Computed steps in fitting an antibody Fv to a bacterial carrier domain

The target is a carrier domain-containing protein from Bacteria, possibly one domain of a longer chain. Carrier domains are small helical proteins that hold biosynthetic intermediates on a flexible arm and present them to partner enzymes. The binder is an antibody Fv, a heavy and a light variable domain. Everything said here about structure or binding is a computer's prediction, not a laboratory measurement.

Target sequence: MTDEDIRSVLRDELGRIAPEIDFDRLDPSVDLREQADLDSMDVLNLLTALHQRLGVDIPESKAAALATVDAVVAYISSRRSGL

Starting binder, heavy then light chain: VH: QVQLPESGPRLVKPSETLSLTCSVSGESISIPGNRWTWIRQHPGKGLEWIGNIKHTGRTLYSPSLKTRLTISIDTSKNQFYLRLNSATAADTAVYYCARMYFLILSLGGPIPGMSVWGQGTTVTVSS VL: DIVMTQSPLSLPVTPGEPASISCRSSQSLLSILRQNFLDWYLQKPGQSPQLLIYLASTRFSGVPDRFSGSGSGTYFTLKISRVEAEDVGVYYCMQSLLSPYTFGQGTKVEIK

Predicted complex (target, then binder):
């Protein structure tokens, strides 16, 4: 699974919780909560969906650090390669 | 005590817009952490989630209704609204507003239940 | 969409006896915080739904302790240890993990 595949999954799941957002216009280095008006419930649901769909563990202690598109992609990529 | 009375026309003609108001009392709609929610129940059937809105104006809609649906909020009136365009007989239902509370910073994490419901209002779509 | 399936759809009961309702989801309702986003609601005749149980097993304020919820992942159970006449109505499970939020079909509980 490439970084592009991971972004595609993130686009799909973000579109379910914030459908007004144009994912392609998001800055991948900027906080998603600020860009997309996401609260903690939105973030929890997004990360849970990514876990279920991609099989990657996202510990509670790491969830706060996964605040940008880049951070999410990097984390998922690292966990899949380190298995 | 928080109360959520629904109001609006009881009879809507086909192709017209179904419009409802939920008036929130006992709590400011501007307080963060709530999702102000619309739910409906077709005659003799179960419950269907329609969508919700946050105090910021951000919405989330059921995909089956999304193309006809607008939920809006007026914080100065402490109200939120449902508009469903191009009504058909299939939109005949009891409509409820509800408060879904999600407290980000509370001890114990999120509490996503719909703890407060309106009394419901019946809307009939008929010639 | 997460499909919620309740069983049974009709449950005649004798007062004083236990009752059990099951709810199955088409995918796991367990969040990364290890909480199951599954609610139980009761709609008494002529009334709006009322919250009974949230996060699968936590009783809402004022709900009698004869109601209990259990389960995790994709299978959940609501139990009434001793049914009272006031417990009649339609019981719904609902998931709030992923949009669109979805209800089970309902279980009608009535005195036989």
């Amino acid at each position: 699974m490439t970084d592009e595949d991971i972004r595609s999954v993130l686009r799909d799941e973000l579109g379910r919780i914030a459908p007004e957002i144009d994912f392609d216009r998001l800055d991948p280095s900027v906080d998603l909560r600020e860009q997309a008006d996401l609260d903690s419930m939105d973030v929890l649901n997004l990360l849970t969906a990514l876990h279920q769909r991609l099989g990657v563990d996202i510990p509670e202690s790491k969830a706060a650090a996964l605040a940008t598109v880049d951070a999410v992609v990097a984390y998922i990529s690292s966990r899949r390669s380190g298995l | 005590q928080v109360q959520l009375p629904e109001s609006g026309p009881r009879l809507v003609k086909p192709s017209e817009t179904l419009s409802l108001t939920c008036s929130v009392s006992g709590e400011s709609i501007s307080i963060p952490g709530n999702r102000w929610t619309w739910i409906r129940q077709h005659p003799g059937k179960g419950l269907e989630w329609i969508g919700n809105i946050k105090h910021t104006g951000r919405t989330l809609y059921s995909p089956s209704l999304k193309t006809r649906l607008t939920i809006s909020i007026d914080t100065s009136k402490n109200q939120f609204y449902l508009r469903l365009n191009s009504a058909t007989a299939a939109d005949t239902a009891v409509y409820y507003c509800a408060r879904m509370y999600f407290l980000i910073l509370s001890l114990g994490g999120p509490i996503p239940g719909m703890s407060v419901w309106g009394q419901g209002t019946t809307v009939t779509v008929s010639s | 969409d997460i499909v919620m399936t309740q069983s049974p759809l009709s449950l005649p009961v004798t007062p004083g006896e236990p009752a059990s309702i099951s709810c199955r989801s088409s995918q796991s309702l367990l969040s990364i915080l290890r909480q199951n986003f599954l609610d139980w609601y009761l709609q008494k005749p002529g009334q709006s739904p009322q919250l009974l149980i949230y996060l699968a097993s936590t009783r809402f304020s004022g709900v009698p302790d004869r109601f209990s919820g259990s389960g995790s992942g994709t299978y959940f159970t609501l139990k009434i240890s001793r049914v009272e006449a006031e417990d009649v109505g339609v019981y719904y499970c609902m998931q709030s993990l992923l949009s669109p939020y979805t209800f089970g079909q309902g279980t009608k509980v009535e005195i036989k």

Residues are numbered sequentially along each chain, not by an antibody scheme. The site on the target combines two surfaces. One is acidic, with Asp37, Asp39 and Asp42 close together and Glu20 off to one side. The other is largely greasy, built from Met41, Leu44, Leu47 and Ile58, with polar neighbours such as Asn45, Thr48 and Gln52. In the starting model the heavy chain covered the acids with Arg35, Lys54 and Arg58, while the light chain laid Ile32, Leu33 and Phe37 over the greasy part. Each step below altered the reference, meaning the best-ranked design so far, and a variant replaced it only if it ranked better.

The first step was the heavy-chain swap G108S, in CDR-H3. Gly108 had no steady contact with the target. Predicted binding held steady versus the reference, which stayed in place. The new Ser108 only grazed the target's Glu60, and so small a side chain at the margin probably had little to add.

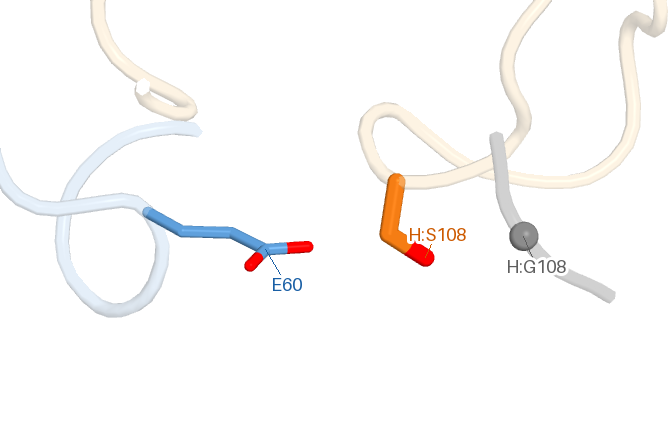
Heavy-chain G108S, with the old side chain in gray, the new one in orange and the target's Glu60 in blue, the old binder being laid onto the new pose. Dashes in these pictures mark polar contacts in a single prediction; the text counts only contacts that most of the models share.

Next came S96R in CDR-L3 of the light chain. Ser96 had made slight contact with the target's Met41 and Asn45. The S96R variant was predicted to bind the target about as well as the reference, so it was not carried forward. Arg96 kept only a light touch on Met41. Its positive charge found no acidic partner in the model, which may be why the extra length brought nothing.

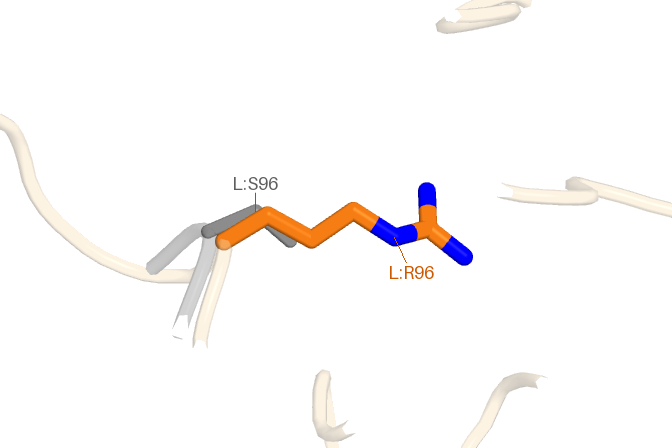
Light-chain S96R, with no target residue close enough to be drawn.

The third step was K54R in CDR-H2 of the heavy chain. Lys54 sat among the acids, forming salt bridges with Asp37, Asp39 and Asp42 and a side-chain hydrogen bond to the backbone of Asp37. The K54R variant was predicted to gain affinity, and it became the reference. Arg54 kept the salt bridges with Asp39 and Asp42 but gave up Asp37. Nearby, heavy Arg58 gained a hydrogen bond to the backbone of Ala36, while heavy Thr56 lost its hydrogen bond and packing on Asp37, and light Leu97 lost a backbone hydrogen bond to Asn45. The tally of contacts doesn't explain the gain. Arginine's broader charged group may simply suit a pair of acids better.

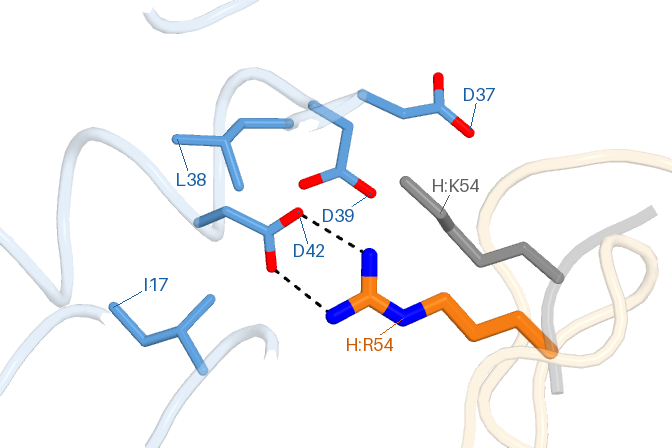
Heavy-chain K54R, with the target's Ile17, Asp37, Leu38, Asp39 and Asp42.

Then F37H was tried in CDR-L1 of the light chain, where Phe37 packed against Met41 and Leu44 of the target. Binding was predicted to hold steady versus the reference, which did not change. His37 touched the same two residues, only more lightly. It is smaller and more polar than phenylalanine but still aromatic, and that may have been enough.

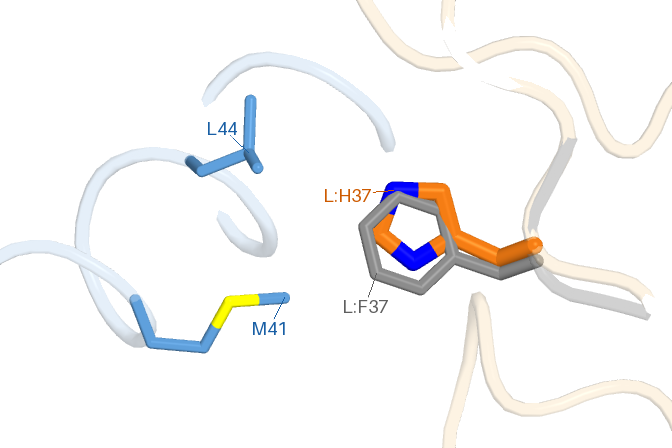
Light-chain F37H, with the target's Met41 and Leu44.

The same position was then given a larger ring, F37W, again replacing the Phe37 that lay on Met41 and Leu44. The F37W variant was predicted to bind less avidly than the reference, and it was set aside. Trp37 packed on the same two residues, so the contacts don't account for the drop. The sheer size of the side chain is one possible cause.

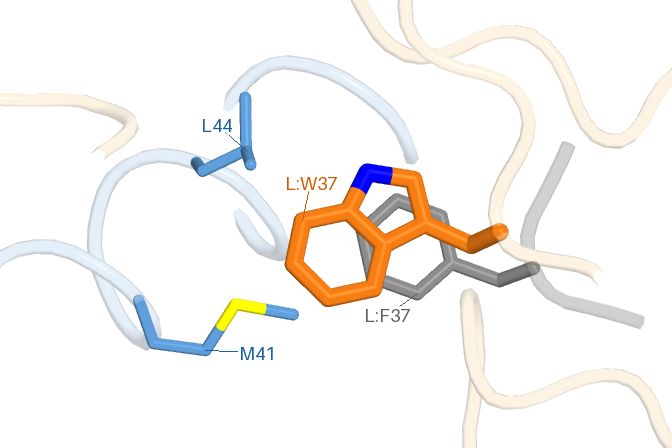
Light-chain F37W, with the target's Met41 and Leu44.

Two swaps were made together in the sixth step, heavy T56S and light Q27H. In the reference, Thr56 of CDR-H2 made slight contact with Asp37, and Gln27 of CDR-L1 hydrogen-bonded to the target's Gln52. The double variant was predicted to lose affinity, and the reference stood. Neither Ser56 nor His27 kept a steady contact. Losing the hydrogen bond to Gln52 could be part of the reason, but the two swaps were never tested apart.

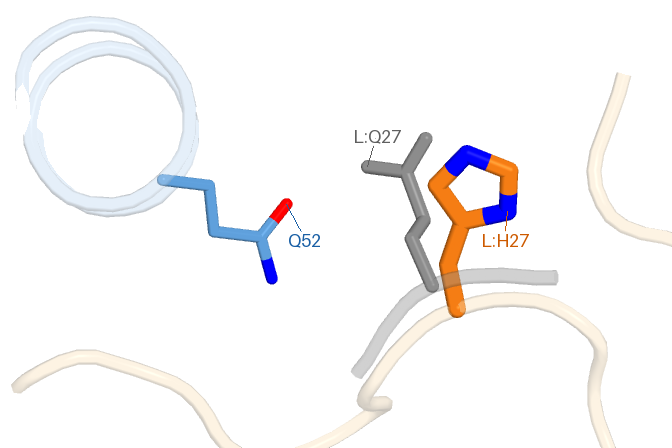
Light-chain Q27H, with the target's Gln52.

Another pair followed, heavy R35I and light I32V. Arg35 of CDR-H1 formed salt bridges with Asp39 and Asp42. Ile32 of CDR-L1 packed on Leu44, Leu47, Thr48, His51 and Ile58, and its backbone hydrogen-bonded to Thr48. Predicted binding deteriorated versus the reference, so neither swap was kept. Ile35 packed on Met41 instead of pairing with the acids, and Val32 held on to only Leu47 and His51. The whole pose shifted too: heavy Arg54 and Phe102 picked up some packing, while heavy Arg58, heavy Leu60 and light Gln27 each lost a contact. Removing a positive charge that faced two acids probably hurt, though this step can't separate that from the trimmed Ile32.

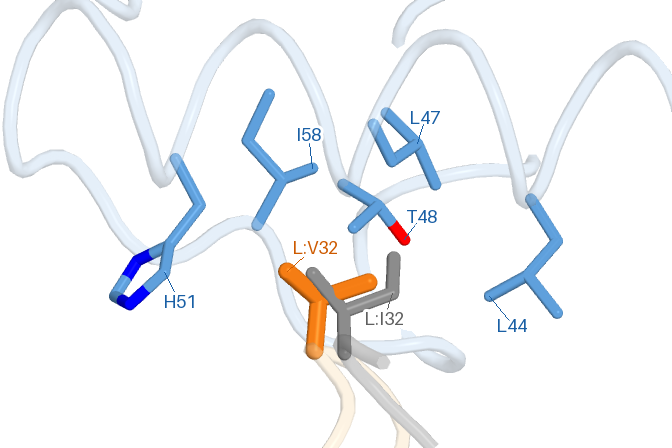
Light-chain I32V, with the target's Leu44, Leu47, Thr48, His51 and Ile58.

The eighth step was F102Y in CDR-H3 of the heavy chain, where Phe102 packed on the target's Met41. The F102Y variant was predicted to bind about as well as the reference, which remained. Tyr102 packed on Met41 as before. The two side chains are both aromatic and differ by one hydroxyl, so a small effect is unsurprising.

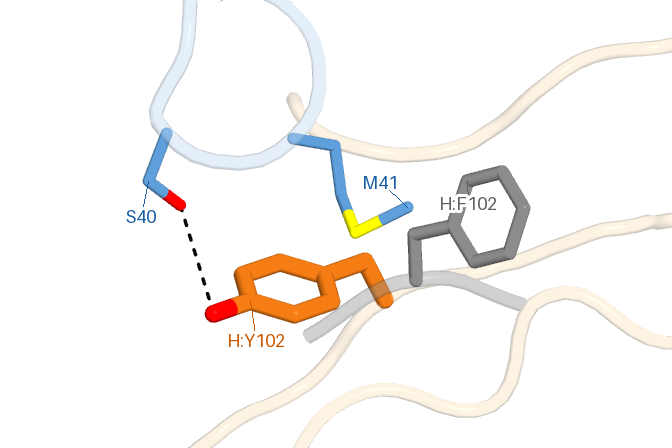
Heavy-chain F102Y, with the target's Ser40 and Met41.

The next step joined heavy I104E with light T58N. Ile104 of CDR-H3 packed on the target's Ser40, while Thr58 of CDR-L2 had no steady contact. The double variant was predicted to gain affinity and became the new reference, with both swaps carried along. Yet Glu104 made only slight contact with Ser40, and Asn58 touched nothing steadily, so the contacts explain little. A polar side chain may suit Ser40 better than a greasy one, but the gain can't be assigned to either swap.

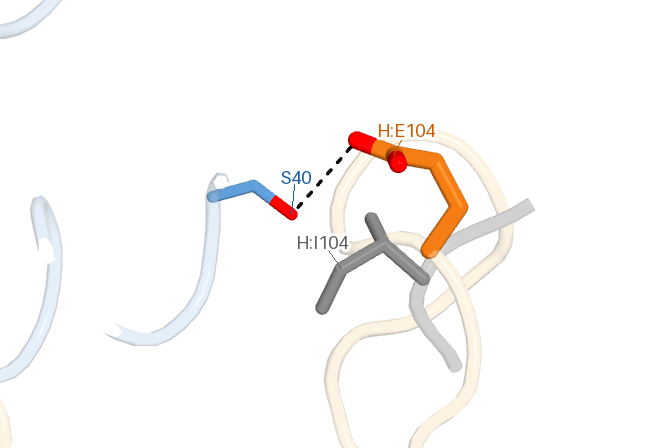
Heavy-chain I104E, with the target's Ser40.

Light Phe37, still resting on Met41 and Leu44, was then changed by F37L. Predicted binding deteriorated versus the reference, which was retained. Leu37 lightly touched Met41 and Asn45 and no longer reached Leu44. Elsewhere, light Leu97 regained its backbone hydrogen bond to Asn45, and heavy Leu60 lost its packing on Ile17. Leucine is greasy but has no ring, which suggests that an aromatic side chain matters here.

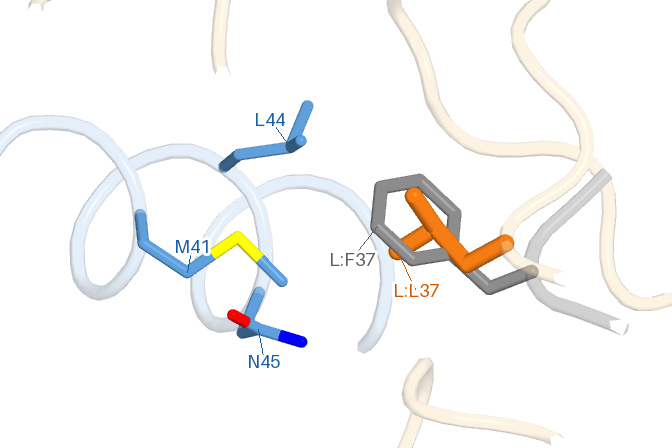
Light-chain F37L, with the target's Met41, Leu44 and Asn45.

L33Y came next, also in CDR-L1 of the light chain. Leu33 packed on the target's Leu44 and Glu60. The L33Y variant was predicted to bind about as well as the reference, so nothing was carried forward. Tyr33 kept both contacts and added Ala63. That extra contact, probably at the rim of the site, seems to have been worth little.

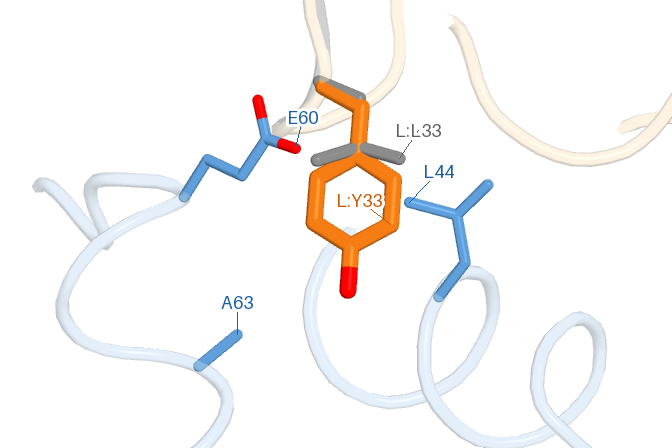
Light-chain L33Y, with the target's Leu44, Glu60 and Ala63.

The twelfth step returned to heavy Phe102 with F102M. In the current reference this residue packed on Asp39 as well as Met41. The F102M variant was predicted to keep its affinity, and the reference was unchanged. Met102 still packed on Met41 but not on Asp39, and heavy Pro110 lost its own contact with Met41. Methionine is also large and greasy, which may be all this position needs.

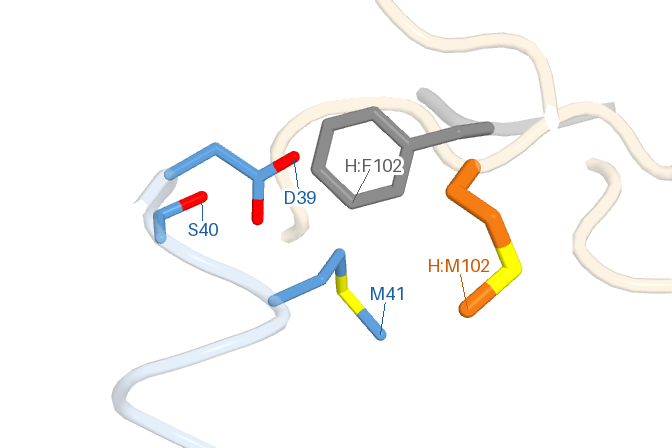
Heavy-chain F102M, with the target's Asp39, Ser40 and Met41.

In CDR-L3 of the light chain, S99A replaced a serine whose backbone hydrogen-bonded to the target's Arg16. Predicted binding held steady versus the reference, which stayed as it was. Ala99 showed no steady contact, so the hydrogen bond to Arg16 was gone. It appears to have contributed little.

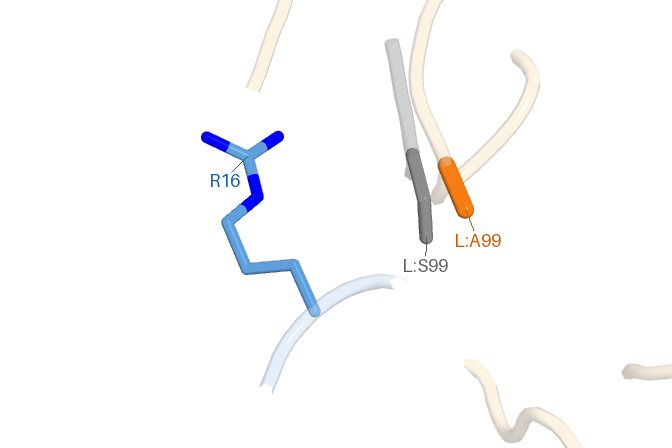
Light-chain S99A, with the target's Arg16.

Heavy Arg35, with its salt bridges to Asp39 and Asp42, was then swapped on its own as R35Y. The R35Y variant was predicted to bind less avidly than the reference, and it was dropped. Tyr35 hydrogen-bonded to Asp39 and packed on Asp39 and Met41, but it had no contact with Asp42. Tyrosine carries no positive charge, and that is the likeliest reason for the loss.

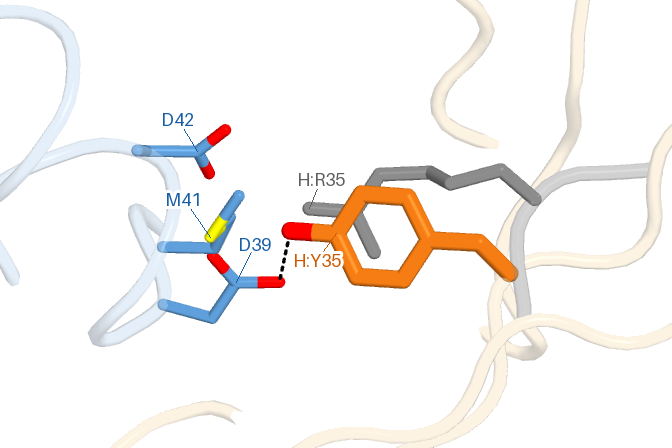
Heavy-chain R35Y, with the target's Asp39, Met41 and Asp42.

The fifteenth step was L98F in CDR-L3 of the light chain, where Leu98 packed on the target's Ala49. The L98F variant was predicted to gain affinity, and it became the reference. Phe98 packed on Asn45, Thr48, Ala49 and Gln52, and the neighbouring Leu97 made its backbone hydrogen bond to Asn45. In exchange, heavy Leu60 lost Ile17 and heavy Pro110 lost Met41. The broader aromatic side chain probably helped by covering more of the surface.

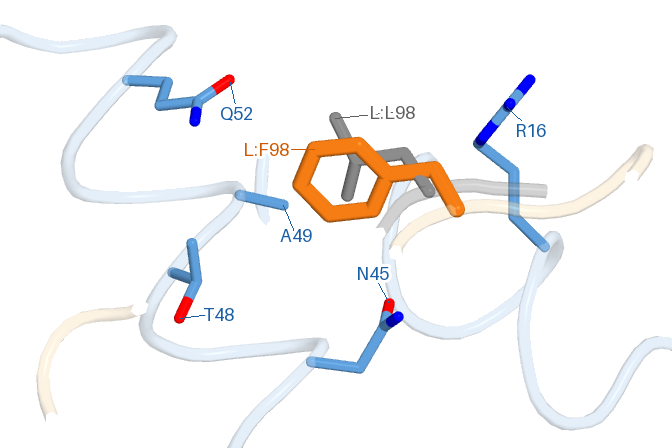
Light-chain L98F, with the target's Arg16, Asn45, Thr48, Ala49 and Gln52.

That variant was the overall best. It carries heavy K54R/I104E and light T58N/L98F, and it was predicted to bind far better than the starting design. In its model, Glu104 hydrogen-bonds to Ser40.

Final binder, heavy then light chain: VH: QVQLPESGPRLVKPSETLSLTCSVSGESISIPGNRWTWIRQHPGKGLEWIGNIRHTGRTLYSPSLKTRLTISIDTSKNQFYLRLNSATAADTAVYYCARMYFLELSLGGPIPGMSVWGQGTTVTVSS VL: DIVMTQSPLSLPVTPGEPASISCRSSQSLLSILRQNFLDWYLQKPGQSPQLLIYLASNRFSGVPDRFSGSGSGTYFTLKISRVEAEDVGVYYCMQSLFSPYTFGQGTKVEIK

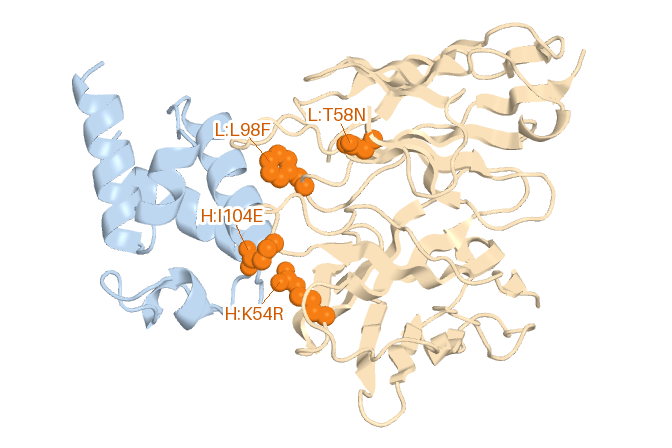
The whole final complex, with the target in pale blue, the binder in pale orange and the side chains that differ from the start shown as orange spheres.

Taken together, the predictions favor a binder that meets this target with positive charge on one side and greasy, partly aromatic surface on the other. Heavy positions 35 and 54 face Asp39 and Asp42. Arginine is favored at both: at 35, tyrosine alone was predicted to weaken binding, as was isoleucine alongside a second swap, and at 54 arginine ranked above lysine. Heavy Arg58 forms a salt bridge with Glu20 and looks worth keeping, though it was never varied.

On the greasy side, light position 37 favors an aromatic ring of moderate size over Met41 and Leu44. Phenylalanine and histidine ranked alike, while tryptophan and leucine ranked lower. Light position 98 favors phenylalanine over leucine, and heavy position 102 accepts phenylalanine, tyrosine or methionine against Met41. Light Ile32 touches more of the target than most residues, so trimming it looks risky, although valine was tried there only in a pair. The same caution applies to light Gln27 and its hydrogen bond to Gln52.

Glutamate at heavy 104, near Ser40, is promising but unproven, because it arrived together with light T58N. Swaps at heavy 108 and at light 33, 96 and 99 changed little, so those positions seem less pressing. Above all, the predictions advise against giving up the positive charge that faces Asp39 and Asp42.